# Tuning a minibinder against the major tail protein of phage TP901-1

The starting design was a helical minibinder of 93 residues, modelled with its first two helices lying against the major tail protein of phage TP901-1.

Target sequence: MAQTTAAVNGVASTVSIKVASGSYVDISGATQSVDAATATVMNSDTYTLDGSGAIILLGKVEPVEVTVNILYTETATTEPFMVAQAAFAAKSAVQIKWVPKGSASGANTIETAATGYITSLDYPAVDASSADALMVSFTVRCPGITYTDVA

Starting design: SNEPNYSEKQRENFALLAAYAMVMMQVEQEYGVSEKDLKEIYDKIRKAMELTEKGDEKEYEKLSKELEKATKEKLEKLLGKKKARKHLEKINQ

Predicted structure:
């Protein structure tokens, strides 16, 4: 079995945000990363007095949480922190779309369901002994994600 | 609970301000308008968010009228009346 030559890194990845019924706006310029989103199905293990292993049952699909890690800024009001604050305070619907390959042609997309919401918003931690840029996160909880194969 | 929850009016205000911010970001990206050109609008949005957080509805309503007027005038100057109207309509959706 040969090693793959088709690996993709994140150097060109993009991320966009949509609030309510509006349009997507690219926020890649202030976004460091989008954490891995995990799709999970509810499940249980049941054991009986007879038998050597568990009975596994599956349930409904669990909600997905998508965490977006952004730069904290105060001087530019175009940064996603302001939008996240307002959408969180309003309880507005929020969608996140990210594109691992980032190219305009043929790139697959990952998108949260339209009925997602920001359920947590960080305020920056500060450390006088660090020269690192301040980062904050917000998390969108949604009923599922859609992976679109453009091929 | 003694933690303040936002009132319905405060949430409506925050939703409107999120729409303003999203539309301004879209205008910058779509038309190449600089952040400097929209600074007045962004400053008003931030201040309106502060007034809404405090529950100062009287001052919010005053600033909100100024924000609407300033946004219309700025977008018309930068984009022309037709394109400005298109984007202004998005804010009230």
């Amino acid at each position: 079995m040969a090693q793959t030559t088709a690996a993709v890194n994140g150097v060109a990845s993009t991320v966009s945000i949509k609030v309510a019924s509006g349009s997507y706006v690219d926020i890649s310029g202030a976004t460091q990363s989008v954490d891995a989103a995990t799709a999970t199905v509810m499940n249980s293990d049941t054991y009986t007095l007879d038998g050597s292993g568990a009975i596994i049952l599956l349930g409904k699909v669990e909600p997905v949480e998508v965490t977006v890690n952004i730069l904290y800024t105060e001087t530019a009001t175009t940064e996603p922190f302001m939008v996240a604050q307002a959408a969180f305070a309003a309880k507005s619907a929020v969608q996140i779309k990210w594109v691992p390959k980032g190219s305009a042609s043929g790139a697959n997309t990952i998108e949260t369901a339209a009925t997602g919401y920001i359920t947590s918003l960080d305020y920056p931690a500060v450390d006088a002994s660090s020269a690192d840029a301040l980062m904050v996160s917000f998390t969108v909880r949604c009923p599922g994600i859609t992976y679109t194969d453009v091929a | 609970s003694n933690e303040p929850n936002y009132s319905e009016k405060q949430r409506e205000n925050f939703a409107l301000l999120a729409a303003y911010a999203m539309v301004m970001m879209q205008v910058e990206q779509e038309y190449g308008v600089s952040e400097k050109d929209l600074k007045e609008i962004y400053d008003k949005i931030r201040k309106a968010m502060e007034l809404t957080e405090k529950g100062d509805e009287k001052e919010y309503e005053k600033l909100s009228k100024e924000l609407e007027k300033a946004t219309k005038e700025k977008l018309e100057k930068l984009l022309g009346k037709k394109k400005a109207r298109k984007h202004l309509e998005k804010i009230n959706q």

The site centred on a target helix carrying M82, V83, Q85, A86, A89 and A90. Binder Y6, in the N-terminal loop, joined R11, F14 and A18 from helix 1 in covering its alanine-rich end. Binder M22 sat among target I17, V19, V25 and V83, while binder M25 bridged target V25 and T78. Helix 2 of the binder placed E35 and Y42 along the target loop from A76 to T78, and I45, R46 and M49 against the target helix.

All structures and outcomes here were computed, not measured, with each change judged by how a structure prediction model rated the interface. Each variant was built on and compared with the best design so far, called the parent.

## Variant 1

Substituting Q to N at position 29, D to E at 43, R to K at 46 and M to F at 49 yielded a binder predicted to be about equivalent to the parent. Binder N29 kept the hydrogen bond to the backbone of target D26, E43 reached target A76, and F49 extended to target A89. Binder K46 gave up target M82 and Q85 for a hydrogen bond to the backbone of target E74. Gains and losses may have cancelled, and the parent stayed.

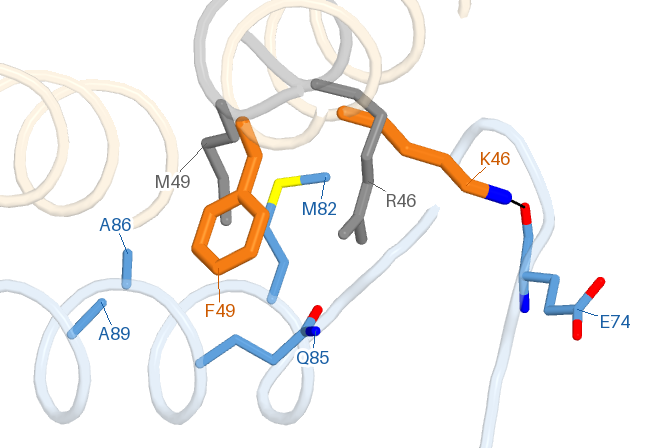
M to F at position 49 and R to K at 46, with old side chains in gray, new ones in orange, and target E74, M82, Q85, A86 and A89 in blue. The close-ups each come from a single predicted structure, whose polar contacts are dashed; the discussion ignores those that don't recur across predictions.

## Variant 2

Given Y to V at position 6, R to Q at 11, A to Y at 15 and E to T at 28, predicted binding dropped. In the parent, Y6 had rested on target A89, R11 on target A90 and K91, and E28 on target T78. Shortening them may have loosened those contacts, or the new tyrosine may have crowded target A90. The variant could not be placed reliably, so neither explanation could be checked.

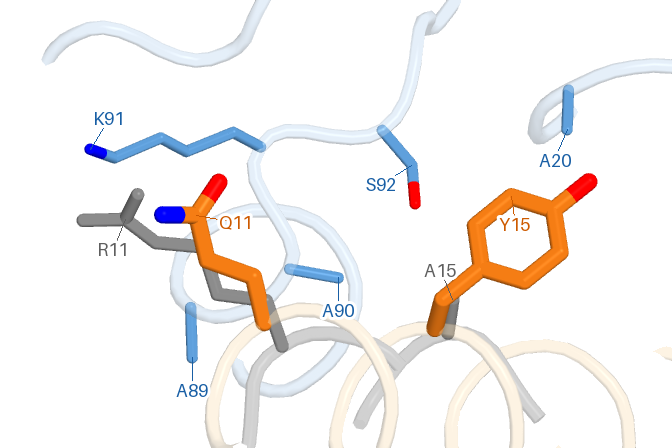
R to Q at position 11 and A to Y at 15, with target A89, A90, K91 and S92.

## Variant 3

In the variant with F to L at position 14 and E to R at 28, the modelled hold on the target was far weaker. No dependable binding geometry emerged. Binder F14 had covered target A89 and A90, and alanines offer a shallow surface that a broad ring may cover better than leucine. The arginine, replacing a contact with target T78, could also have contributed.

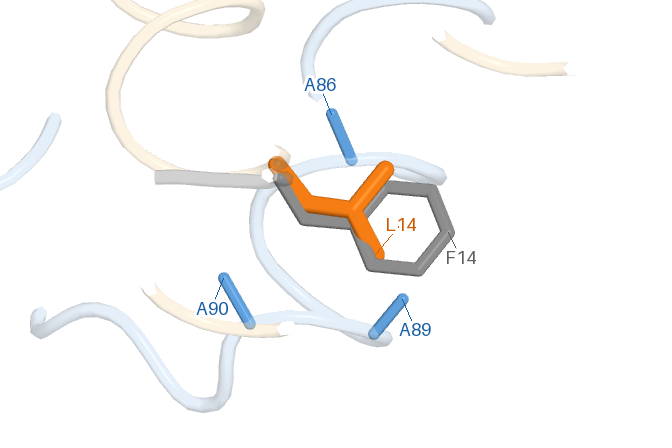
F to L at position 14, with target A86, A89 and A90.

## Variant 4

Changing Y to T at position 6, R to K at 11, M to G at 25 and I to M at 45 yielded a binder expected to be much looser. Its position on the target was uncertain. Glycine removed the side chain that had spanned target V25 and T78, and it also tends to destabilize helices. That made it a plausible cause, although the other three substitutions altered contacting residues too.

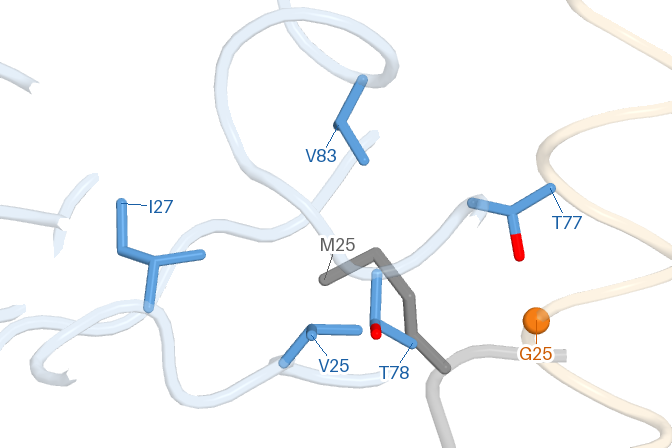
M to G at position 25, with target V25, I27, T78 and V83.

## Variant 5

With M to Y at position 25 and Y to E at 42, computed binding fell sharply. Both original residues had leaned on target T78, and the model found no convincing arrangement without them. A rigid tyrosine may not have fitted where flexible methionine did, while glutamate would have brought negative charge toward the loop bearing target E79.

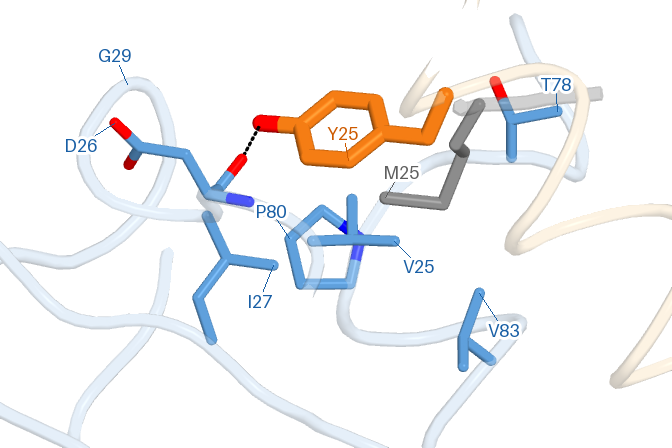
M to Y at position 25, with target V25, I27, T78, P80 and V83.

## Variant 6

In the variant carrying A to W at position 18 and R to W at 46, the predicted grip was much weaker. Binder A18 had sat directly against target A86, a close approach between helices that probably left no room for tryptophan. Replacing binder R46 also removed the group that had hydrogen-bonded to target Q85. The complex was too uncertain to show new contacts.

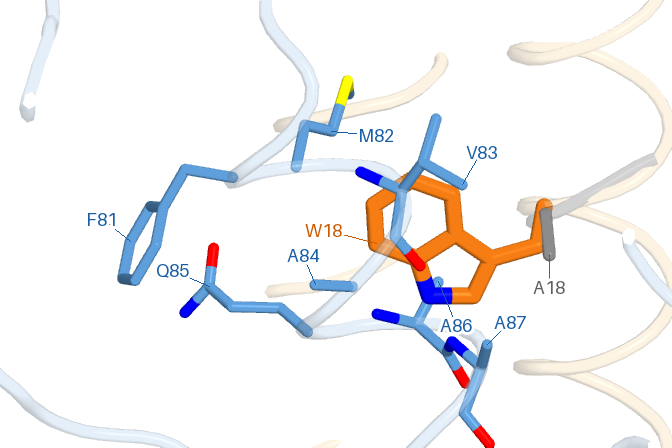
A to W at position 18, laid onto the parent's pose, with target M82, V83, A86 and A87.

## Variant 7

Substituting Y to W at position 6, F to L at 14, Q to M at 26 and E to Y at 28 gave a far looser binder in the prediction. There was no trustworthy placement to inspect. This second setback with leucine at binder position 14 fitted a preference for a ring over target A89 and A90, but both variants had also changed position 28.

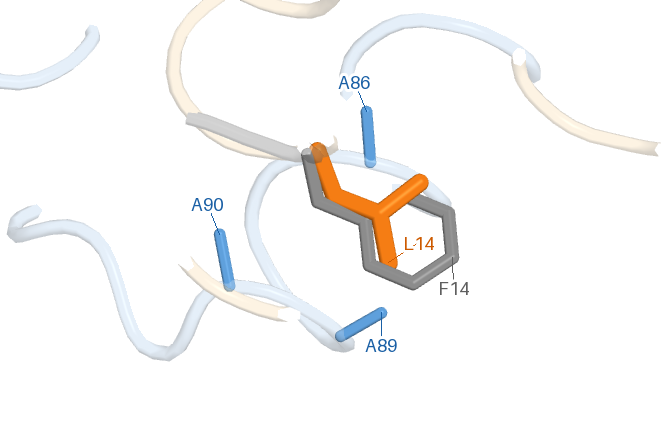
F to L at position 14, beside target A86, A89 and A90.

## Variant 8

Given Y to F at position 6, A to L at 18, Y to L at 42 and R to Y at 46, expected binding dropped steeply. The model could not dock the variant with confidence. As in variant 6, a larger residue at binder position 18 had to fit opposite target A86 while an aromatic replaced binder R46, so crowding and lost polar contacts were both possible.

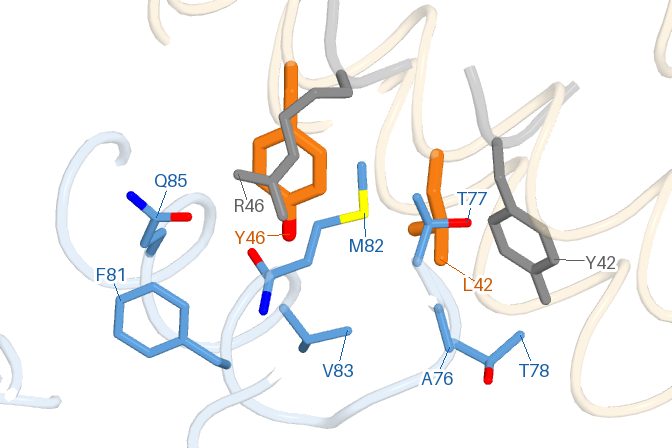
R to Y at position 46 and Y to L at 42, laid onto the parent's pose, with target T77, T78, M82 and Q85.

## Variant 9

In the variant with E to R at position 35 and Y to F at 42, the computed hold was essentially unchanged. Binder position 35 traded target A76 for T77 and a salt bridge with E79. The ring at binder position 42 kept target T77, left T78 and picked up A76 and M82. The tyrosine hydroxyl looked dispensable here, but the pair brought no net gain and was not kept.

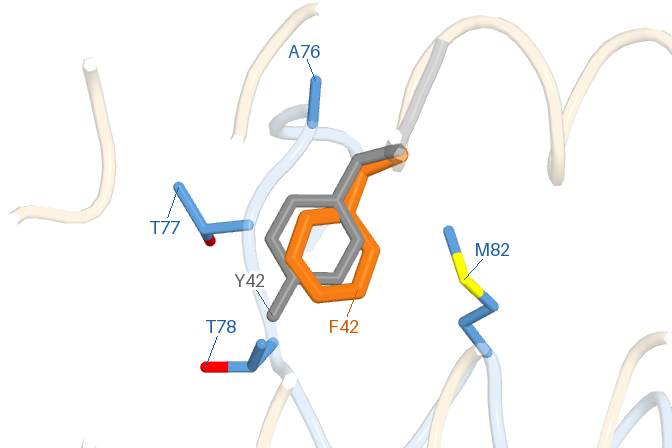
Y to F at position 42, with target A76, T77, T78 and M82.

## Variant 10

Changing A to I at position 21 and I to L at 45 yielded a binder predicted to be tighter. Binder A21 had only grazed target M82 and V83, whereas isoleucine nestled against both. Binder position 45 lost its steady contact with target M82. Filling a hydrophobic gap from position 21 was the likelier benefit, though it was not tested alone. Both substitutions went into the new parent.

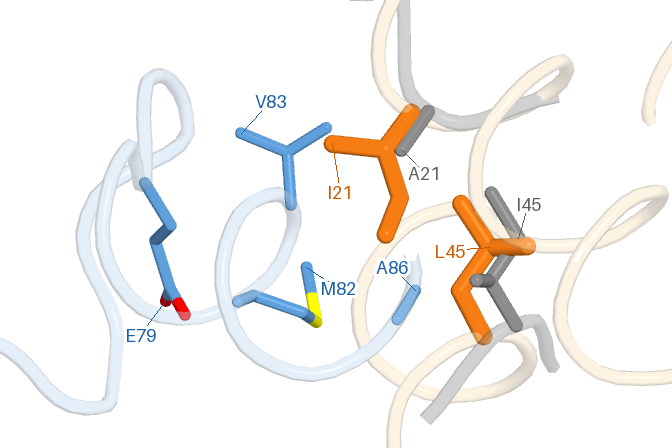
A to I at position 21 and I to L at 45, with target E79, M82, V83 and A86.

## Variant 11

With Y to L at position 6, A to Y at 15, E to S at 28 and M to Y at 49, modelled binding fell a long way. Binder Y6 had touched target A89, and M49 had lain across target Q85 and A86. Their replacements could not be located reliably. Like variant 2, this one removed the ring at position 6, added one at 15 and shortened 28, leaving those effects entangled.

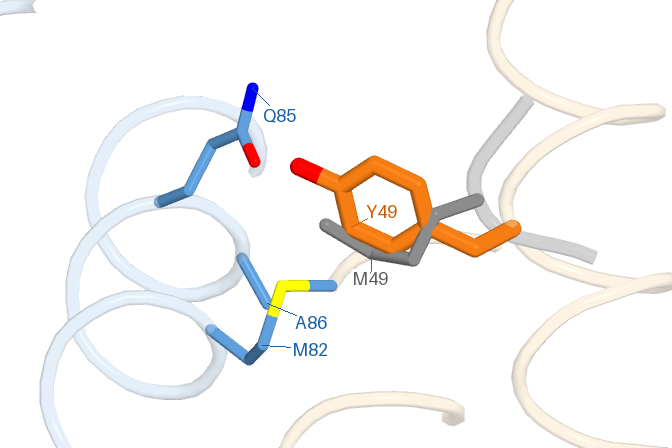
M to Y at position 49, with target M82, Q85 and A86.

## Variant 12

In the variant with E to P at position 3, E to L at 28, L to F at 38 and Y to G at 42, the predicted hold was stronger. Binder F38 took over the contact with target T77 from Y42, whose replacement only skimmed the loop. Binder P3 settled against target F88 and K91, while L28 stayed marginal.

Elsewhere, binder I21 gained target T78, and binder M25 gained target E79 and P80. Moving the aromatic bulk one helical turn may have let the target loop sit closer to helix 1. All four substitutions were carried forward.

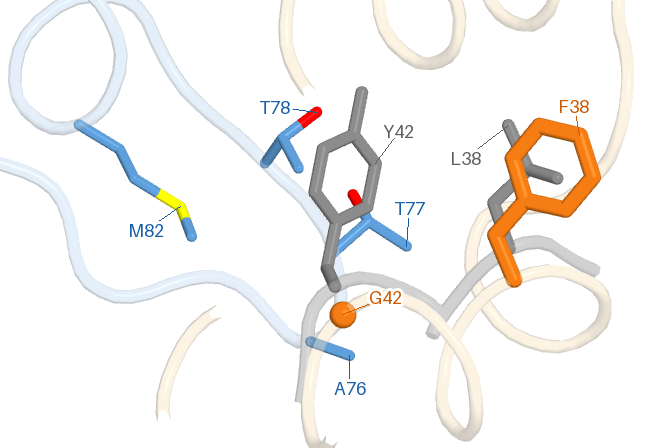
Y to G at position 42 and L to F at 38, with target A76, T77, T78 and M82.

## Variant 13

Substituting P to K at position 4, E to K at 12, K to E at 36 and E to K at 89 produced a binder computed to be tighter. None of these binder positions had touched the target steadily, and afterward only E36 brushed target A76. The contacts did not explain the gain, although the more positive net charge might have mattered. This variant became the parent.

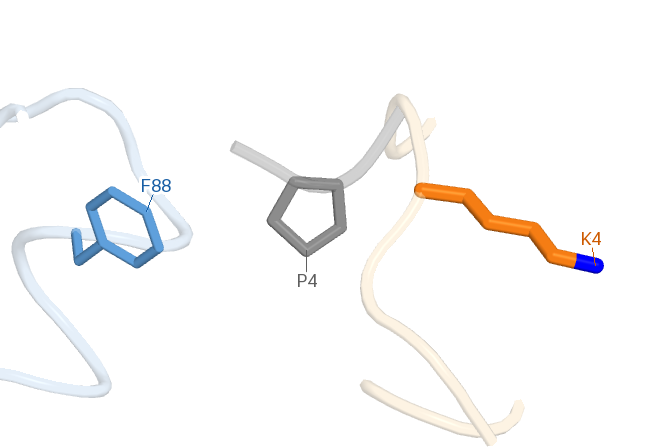
P to K at position 4, with target F88.

## Variant 14

Given F to W at position 14, M to Q at 22, F to N at 38 and M to T at 49, predicted binding dropped heavily. Binder W14 still covered target A89 and A90 and added A86. Binder Q22 hydrogen-bonded to the backbone of target V19 but lost methionine's contacts with target I17, K18 and V83.

Binder N38 let go of target T77, T49 no longer reached target Q85 and A86, and R46 lost the salt bridge it had by then formed with target E79. The new hydrogen bond apparently could not make up for so much lost packing.

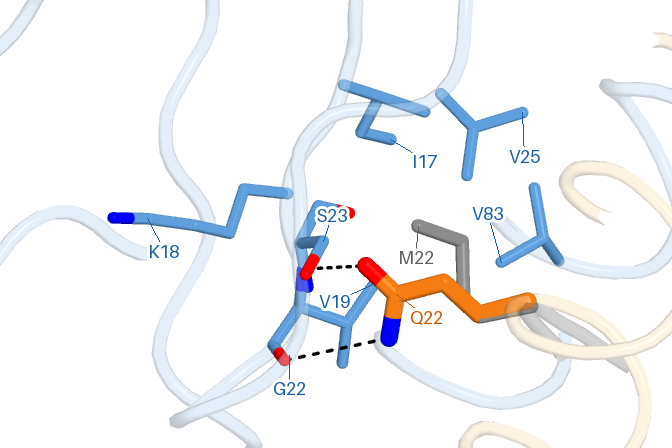
M to Q at position 22, with target I17, K18, V19, V25 and V83.

## Variant 15

In the variant with E to W at position 36, F to T at 38, K to Y at 39 and G to H at 42, the expected hold was far weaker. Binder H42 made hydrogen bonds to target E79 and the backbone of A76, but T38 lost target T77, and neither W36 nor Y39 found a steady partner. The contacts that binder I21 and M25 had gained with target T78, E79 and P80 disappeared, suggesting that the loop was less well seated.

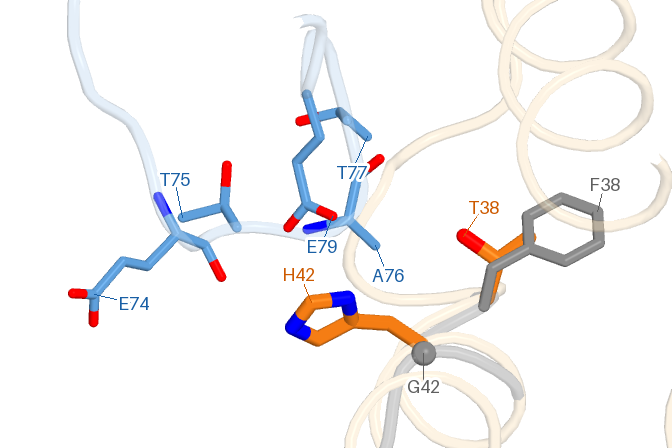
G to H at position 42 and F to T at 38, with target T75, A76, T77 and E79.

## Variant 16

Changing F to L at position 38, G to F at 42, H to F at 87 and K to E at 89 yielded a much looser binder in the model. Binder L38 did not hold target T77, F42 only grazed target M82, and positions 87 and 89 stayed off the interface. Binder I21 and M25 again lost target T78, E79 and P80. This near reversal of the aromatic swap in variant 12 supported pairing a ring at 38 with little bulk at 42.

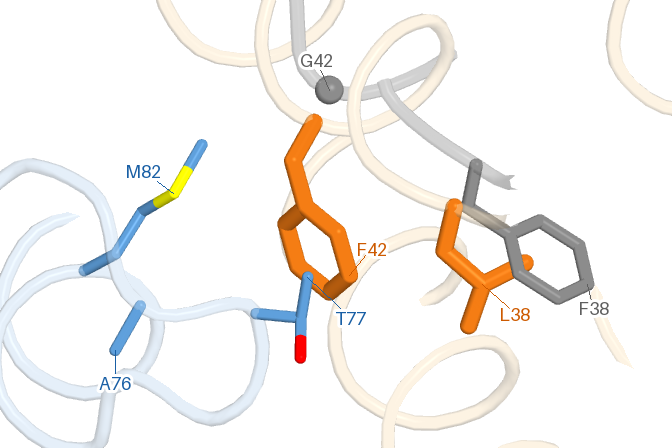
G to F at position 42 and F to L at 38, with target A76, T77 and M82.

## Variant 17

With Y to F at position 6, R to M at 11, A to F at 18 and L to Y at 45, computed binding plunged. No reliable complex was obtained, as with each earlier enlargement of binder A18. Crowding against target A86 was again a reasonable inference, though replacing binder R11, which had lain on target A90 and K91, may have added to it.

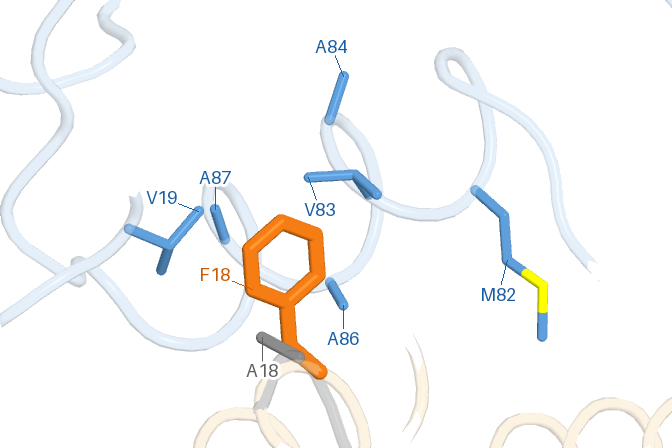
A to F at position 18, laid onto the parent's pose, with target V19, V83, A86 and A87.

## Variant 18

In the variant with A to G at position 18 and R to E at 46, the modelled hold was weaker. Binder G18 scarcely reached target A86. Binder R46 had hydrogen-bonded to the backbone of target T75 and T77, paired with E79 and rested on M82, whereas glutamate engaged only target A76. Binder I21 also lost target T78, and M25 lost target V83, though both found other loop contacts. The missing methyl group and the reversed charge could each have contributed.

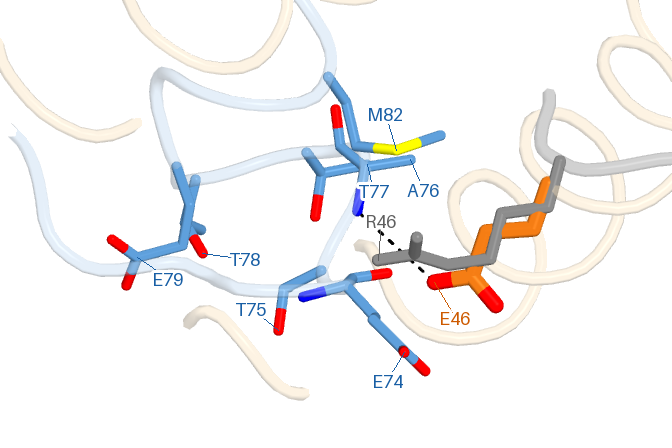
R to E at position 46, with target T75, A76, T77, E79 and M82.

## The final design and what this target wants

The best design was variant 13, which also carried the substitutions from variants 10 and 12 and was predicted to bind far better than the start, with a confidently modelled interface.

Final design: SNPKNYSEKQRKNFALLAAYIMVMMQVLQEYGVSEEDFKEIGDKLRKAMELTEKGDEKEYEKLSKELEKATKEKLEKLLGKKKARKHLKKINQ

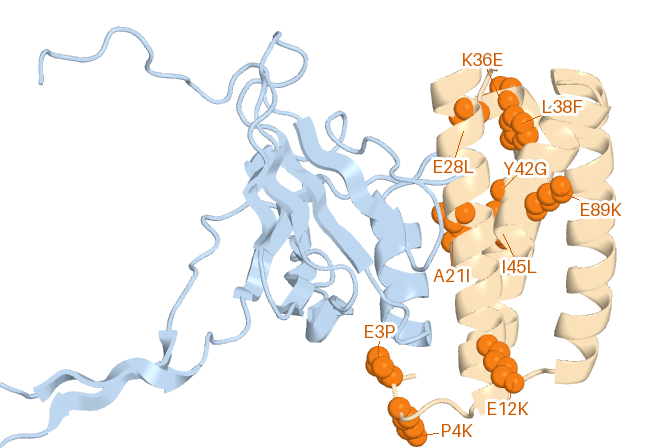
The final complex, with the target in pale blue, the binder in pale orange and side chains that differ from the start as orange spheres.

The predictions favored a closely fitted hydrophobic face on binder helix 1. It had an aromatic F14 over target A89 and A90, a small A18 opposite target A86, and a branched I21 against target T78, M82 and V83. Flexible methionines at binder positions 22 and 25 covered the patch around target V19, V25 and V83. At the edges, binder Y6, R11 and M49 flanked the target helix, and Q29 offered an amide to the backbone of target D26.

Along the target loop from T75 to E79, the predictions favored a ring at binder position 38 paired with glycine at 42, plus an arginine at 46 to meet the loop's backbone and negative charge.

They disfavored variants that enlarged or removed the side chain at binder position 18, put leucine at 14 or tyrosine at 15, replaced M25, made 22 or 38 polar, moved the ring from 38 back to 42, or made 46 acidic. Every substitution came with others, so these preferences were inferred from combinations.